The target was a DUF4019 domain-containing protein from an unclassified Moraxella. Its site consisted mostly of loops, offering exposed backbone groups alongside aromatic and aliphatic side chains.

Target sequence: MSKLKMLVVLGCILACQSSFAKSEILLQPSNEQRQAVKSAFMSSDNAQIRTAINEARHNIETLAINASCSMGYYIQGIASIRSPNVQAQVNLWSPTNGMQYITHDKCLNVVRIGNWSMPTKNALNFNIIYESAQSGENKSTHIEMIKQDGQWLVLSHL

Starting binder, a 74-residue, three-helix miniprotein: SKKEDIEYVHESFWKLGRRMHEIFLRYRANGRKLSPEDAAEHKAIDAVMRRAADLIEAGAPPSEVRAVLEAFLN

Here is the predicted structure of the unmutated complex.
């Protein structure tokens, strides 16, 4: 069961990534944005947390990039890293919700990814701080990720 | 035109996002309870935004995404 379902999930992940790459509707992150995300990671003194961060790094980068470039209350482009256990779409909110003075044609800056904790060996919690370079508004968003079938998947982004 | 369709989709997402945020603020202000009207609107907006998001992830042309949002907003 798990091995067969994992193969199906991997196939869906690849298809979703291809579709997202061709969308004309979504804001496109710049190379500078991508590098800023990679540089925003705070370290941890805890070896188990460092291991989890390294395992989850690609998916956290995908989340931060897509969330910073999201439109409306949804984060687009994260189907491949979303946990099937997400209880409601409101748990995956765009960080632009509550920002009043931004234009919606520019991605947010990702300032910091940190404040790490692991409630269990398969749960990684942290915050991402987003900032509008236009208005100076910032948002600290709390993320919960769980490791399912060898992948760190997003359960909450609020 | 394609540009006009994209602009319509962007504006519609922000309009609906503001409505959802206003519903959330009332939810918090009223003891974490939604009126029947807010609960119904929340459900309807979530459904159309999910449909629009699925189309975008499937690579649908902007005109198709616009048509879904237009049908809801009119």
């Amino acid at each position: 069961m798990s091995k067969l379902k994992m193969l199906v999930v991997l196939g869906c992940i690849l298809a979703c990534q291809s579709s997202f790459a061709k969308s004309e509707i979504l804001l496109q992150p710049s190379n500078e944005q991508r590098q800023a995300v990679k540089s925003a990671f705070m370290s941890s003194d805890n070896a188990q947390i460092r291991t989890a961060i390294n395992e989850a790094r690609h998916n956290i980068e995908t989340l931060a990039i897509n969330a910073s470039c999201s439109m409306g209350y949804y984060i687009q482009g994260i189907a491949s890293i979303r946990s099937p256990n997400v209880q409601a779409q409101v748990n995956l909110w765009s960080p632009t919700n509550g920002m009043q003075y931004i234009t919606h044609d520019k991605c947010l800056n990702v300032v910091r990814i940190g404040n790490w904790s692991m409630p269990t060996k398969n749960a990684l919690n942290f915050n991402i701080i987003y900032e509008s370079a236009q208005s100076g508004e910032n948002k600290s968003t709390h993320i919960e990720m769980i490791k399912q079938d060898g992948q760190w998947l997003v359960l909450s982004h609020l | 035109s394609k540009k006009e369709d994209i602009e319509y989709v962007h504006e519609s997402f922000w309009k609906l996002g503001r409505r959802m945020h206003e519903i959330f603020l009332r939810y918090r202000a009223n003891g974490r309870k939604l009126s029947p009207e807010d609960a119904a609107e929340h459900k309807a907006i979530d459904a159309v935004m999910r449909r629009a998001a699925d189309l975008i992830e499937a690579g649908a042309p902007p005109s198709e995404v616009r048509a879904v949002l237009e049908a809801f907003l009119n």

All structures and binding outcomes here were computed, and none was checked by experiment. Initially, binder helix 1 ran from target E24 and I25 past M71 to W93, G98 and H104. Helix 2 lay against target Y73 and Y74, and helix 3 touched target I25. Every substitution was made in the binder, on the current lead.

The first candidate combined F24->Y and D46->K. F24 had rested against target W93, and D46 had hydrogen-bonded to target Y74. The pair was predicted to weaken binding, and no reliable pose emerged. Lysine may have disrupted the aspartate's hydrogen bonding, but neither substitution was tested alone.

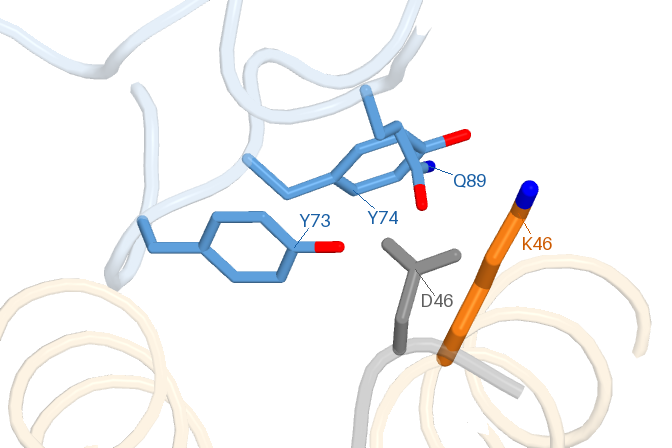
D46->K near target Y73, Y74 and Q89, with the old side chain gray, the new one orange and target residues blue. Dashes in these pictures mark polar contacts in a single prediction; the text follows the consensus of the predictions, so the two can differ.

Next came W14->H and F24->M, replacing a tryptophan that touched target M71, G72, T96 and H104 and the phenylalanine on target W93. This candidate was predicted to strengthen binding and became the current lead. H14 hydrogen-bonded to target H104 and the backbones of T96 and M99, while its own backbone bonded to that of target M71. M24 still touched W93. Histidine plausibly suited this polar pocket better, though methionine may have contributed.

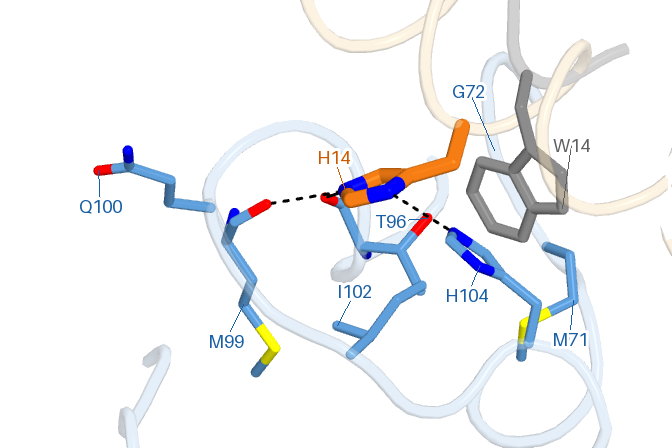
W14->H among target M71, T96, M99, I102 and H104.

E11->Q and H14->R changed a glutamate lying against target H104 and the newly placed histidine. Predicted binding diminished sharply, and the binder could not be placed with confidence. Arginine was probably too long to reproduce the histidine's hydrogen bonds, although its effect was not isolated.

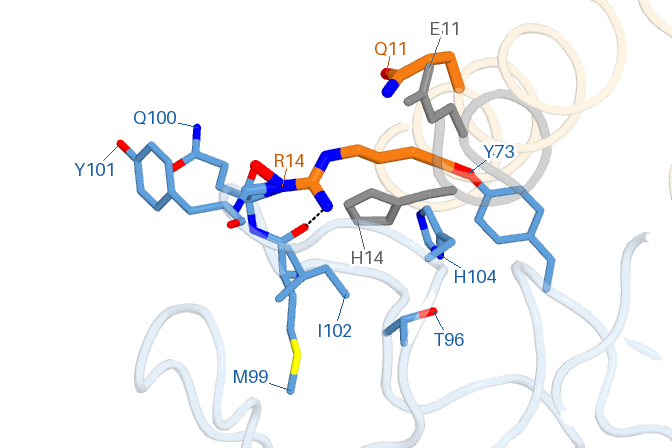
H14->R and E11->Q near target T96, M99, I102 and H104.

E11->R revisited the contact with target H104, together with A53->N, where alanine had only grazed target Y74. The two were predicted to boost binding and were carried forward. R11 stayed against H104, and N53 made fuller contact with Y74. Asparagine may have filled a gap beside the ring, though the charge reversal could also have mattered.

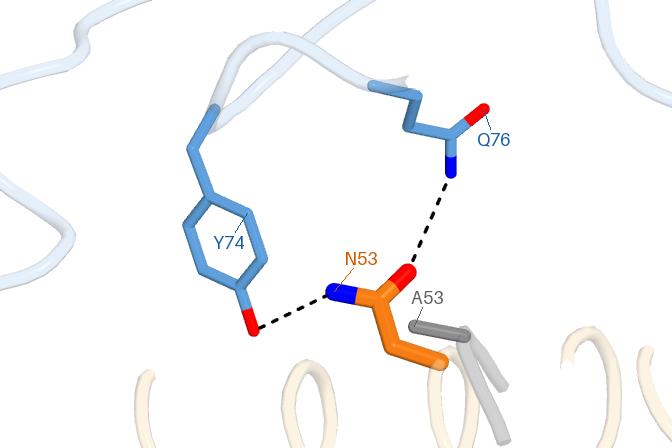
A53->N beside target Y74 and Q76.

K2->L replaced a lysine that formed a salt bridge with target E24. On its own, it was predicted to weaken binding greatly. Leucine still touched E24 but could not pair with its charge, suggesting that the salt bridge was what made this contact valuable.

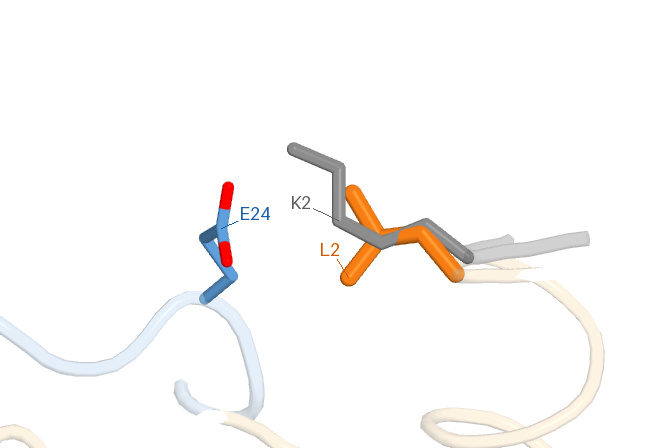
K2->L beside target E24.

Another candidate altered the same salt-bridging lysine with K2->P and added E57->R, at a position lacking a persistent target contact in the current lead. Modelled binding weakened severely, leaving no dependable pose. Loss of the charge pair was again a likely cause, with any effect of arginine unresolved.

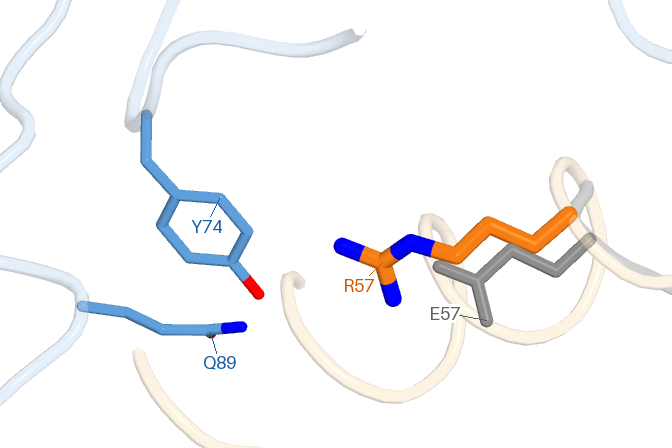
E57->R near target Y74 and Q89, with the variant overlaid on the earlier pose.

D46->S and P62->N followed. By then D46 only skimmed target Y73 and Y74, while P62 sat against target I25. Together they were predicted to diminish binding substantially. Both new residues kept similar contacts, and although the backbone bond between binder H14 and target M71 disappeared, the contacts did not clearly explain so large a loss.

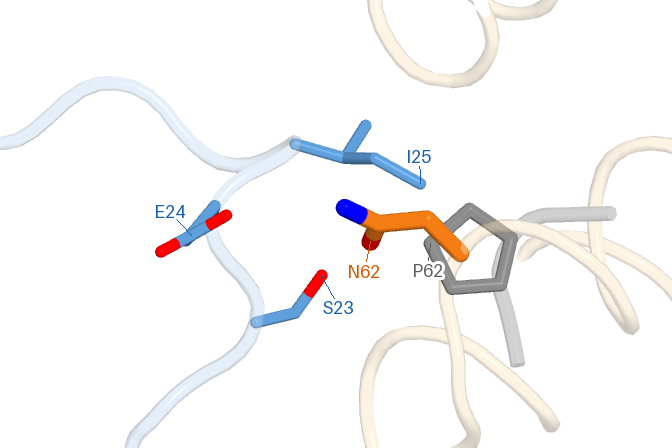
P62->N beside target S23, E24 and I25.

R18->I and M20->E changed two residues on helix 1. R18 had hydrogen-bonded to the backbone of target N97 and lain along M99 and Q100, while M20 touched target Y73 and W93. Binding was predicted to weaken markedly, and no trustworthy pose was found. Isoleucine's side chain could not donate a hydrogen bond, and glutamate probably suited the aromatic patch poorly, so either could have been responsible.

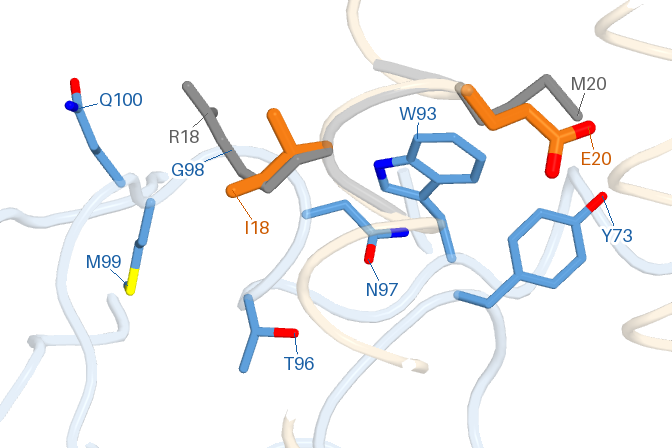
R18->I and M20->E overlaid on the earlier pose, near target Y73, W93, N97, M99 and Q100.

In F13->I with N53->D, the outgoing residues touched target G72 and Y74, respectively. The combination was predicted to diminish binding greatly. The binder shifted, with I13 meeting target M71 and D53 only brushing Y74 and Q76. A charged carboxylate may have been less welcome against the tyrosine than a neutral amide, though isoleucine could have shared the blame.

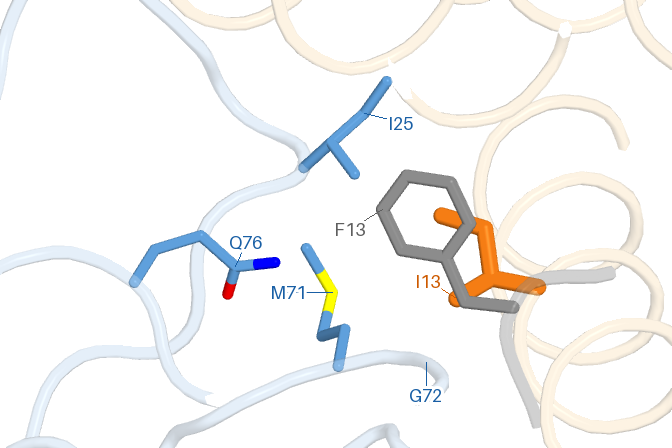
F13->I near target I25, M71, G72 and Q76.

D46->Y enlarged the residue skimming target Y73 and Y74, and G59->L changed a loop glycine with no lasting target contact. Computed binding diminished steeply. Y46 leaned on Y73 and L59 reached target A21, K22 and S23, but binder I45 and M49 lost their respective contacts with Y73 and Y74. The added bulk perhaps could not compensate for losing the aspartate or the glycine's backbone freedom.

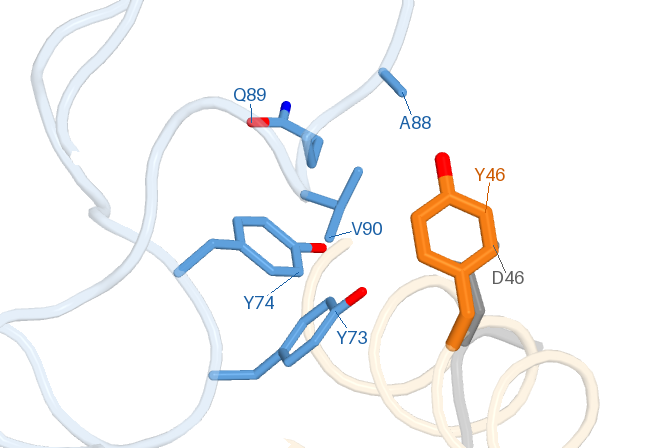
D46->Y near target Y73, Y74, Q89 and V90.

F13->M alone exchanged the ring on target G72 for a flexible nonpolar chain. Predicted binding was essentially unchanged, and the current lead stayed. Methionine touched target M71 instead, suggesting that the ring was dispensable. The backbone bond from binder H14 to M71 also vanished, so its loss was a poor explanation for setbacks elsewhere.

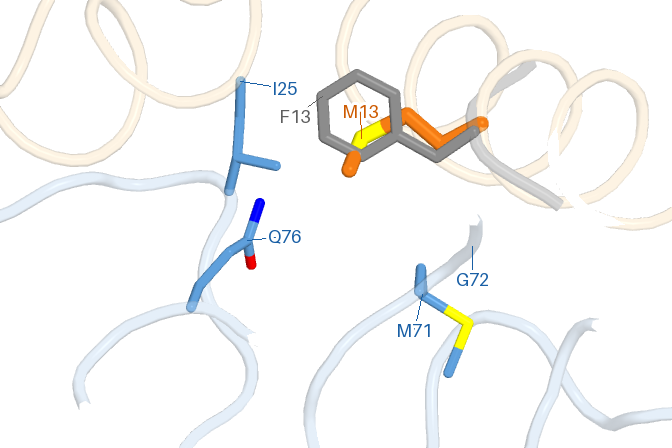
F13->M near target I25, M71, G72 and Q76.

D46->A trimmed the aspartate at the edge of target Y73 and Y74. This single substitution was predicted to weaken binding severely. Alanine only grazed Y73, while binder R11 lost target H104 and binder H14 lost its bonds to target M71 and T96. Despite its light contacts, the aspartate may have helped set the position of the whole binder.

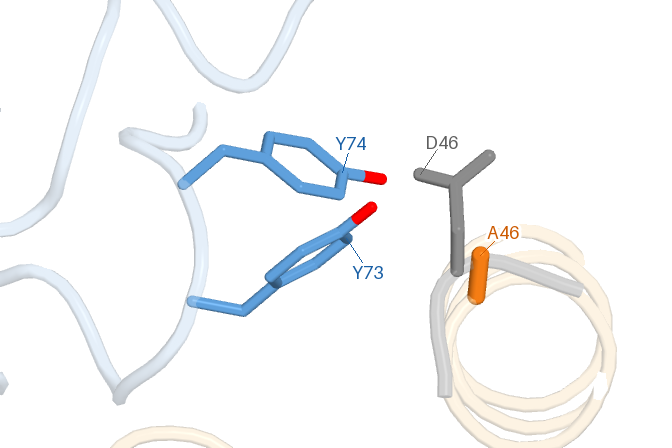
D46->A beside target Y73 and Y74.

R11->I and G17->P replaced the arginine on target H104 and a glycine lightly touching target Y73, W93 and N97. They were predicted to diminish binding heavily, and the pose became uncertain. Proline probably distorted helix 1 where it passed close to the target, though the arginine's loss was not assessed separately.

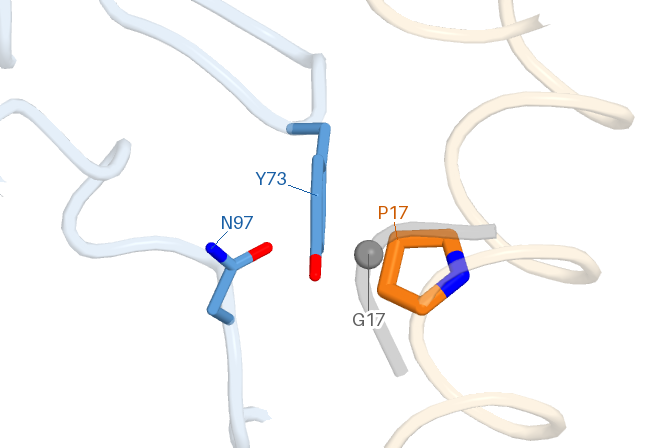
G17->P near target Y73 and N97.

A58->L changed a helix 2 residue that made no consistent contact with the target. It left predicted binding about level and was not kept. Leucine likewise found no partner, presumably because it lay outside the interface.

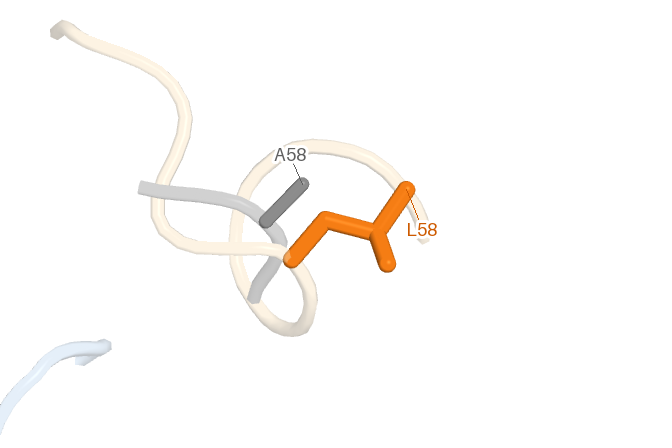
A58->L, with no target residue close enough to be drawn.

R11->N was then paired with F13->M, at positions touching target H104 and G72, respectively. This pairing was predicted to weaken binding. N11 hydrogen-bonded to H104, while M13 made only glancing contact with target M71 and G72. Because F13->M alone had been neutral, replacing arginine was the likelier cause, despite the new hydrogen bond.

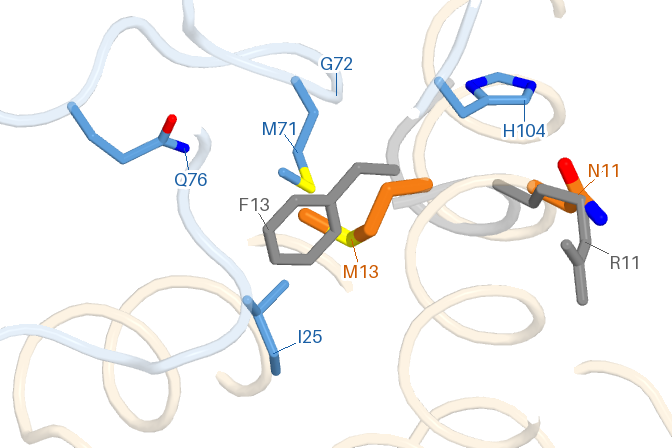
F13->M and R11->N near target M71, G72 and H104.

F13->K put a charged side chain in place of the phenylalanine on target G72. It was predicted to boost binding greatly, and this candidate became the current lead. Lysine lay against target M71 and hydrogen-bonded to target Q76. Methionine had reached M71 without benefit, so the gain probably came from lysine's polar tip.

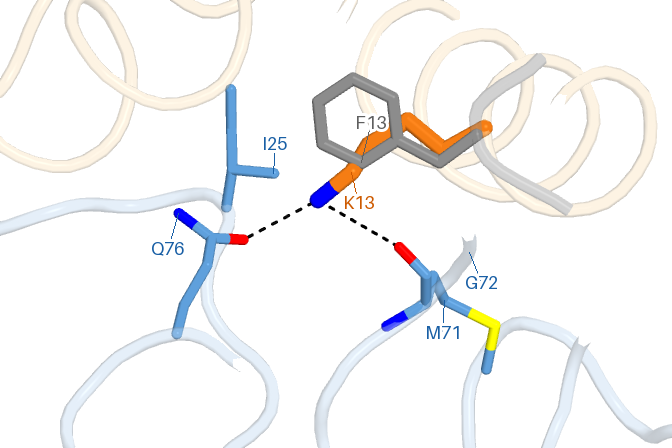
F13->K near target I25, M71, G72 and Q76.

N53->K and V65->I were made on that design, in which N53 hydrogen-bonded to target Y74 and touched Q76, and V65 met target I25. Binding was predicted to weaken drastically, with no credible pose. Lysine may have broken the amide's contacts and brought a second positive charge near binder K13, or isoleucine may have crowded I25.

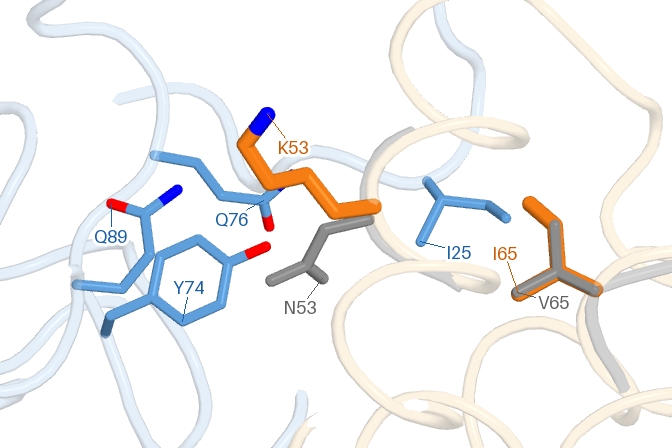
N53->K and V65->I overlaid on the earlier pose, near target I25, Y74, Q76 and Q89.

The best design overall carried E11->R, F13->K, W14->H, F24->M and A53->N. Together these were predicted to strengthen binding greatly over the start, with a confidently modelled interface.

Final sequence: SKKEDIEYVHRSKHKLGRRMHEIMLRYRANGRKLSPEDAAEHKAIDAVMRRANDLIEAGAPPSEVRAVLEAFLN

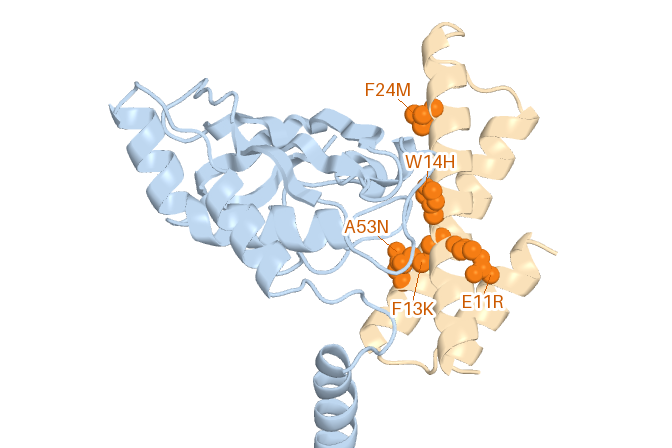
The final complex, with the target pale blue, the binder pale orange and side chains that differed from the start as orange spheres.

The predictions favored precisely placed polar side chains along binder helix 1: a positive charge at position 2 for target E24, lysine at 13 for target M71 and Q76, and histidine at 14 for target T96, M99 and H104. Binder H10 and R18 added hydrogen bonds to the target backbone, and arginine appeared preferable at 11. On helix 2, they favored aspartate at 46 and asparagine at 53, facing target Y73 and Y74. Nonpolar support came from binder M20 and M49 on target Y73, and from binder I56, P62 and V65 around target I25.

The clearest things to avoid were removing the charge of binder K2 and replacing binder D46, each supported by a single substitution. Paired substitutions argued more tentatively against arginine at binder position 14, proline at 17, a nonpolar residue at 18, an acid at 20 and either charge at 53.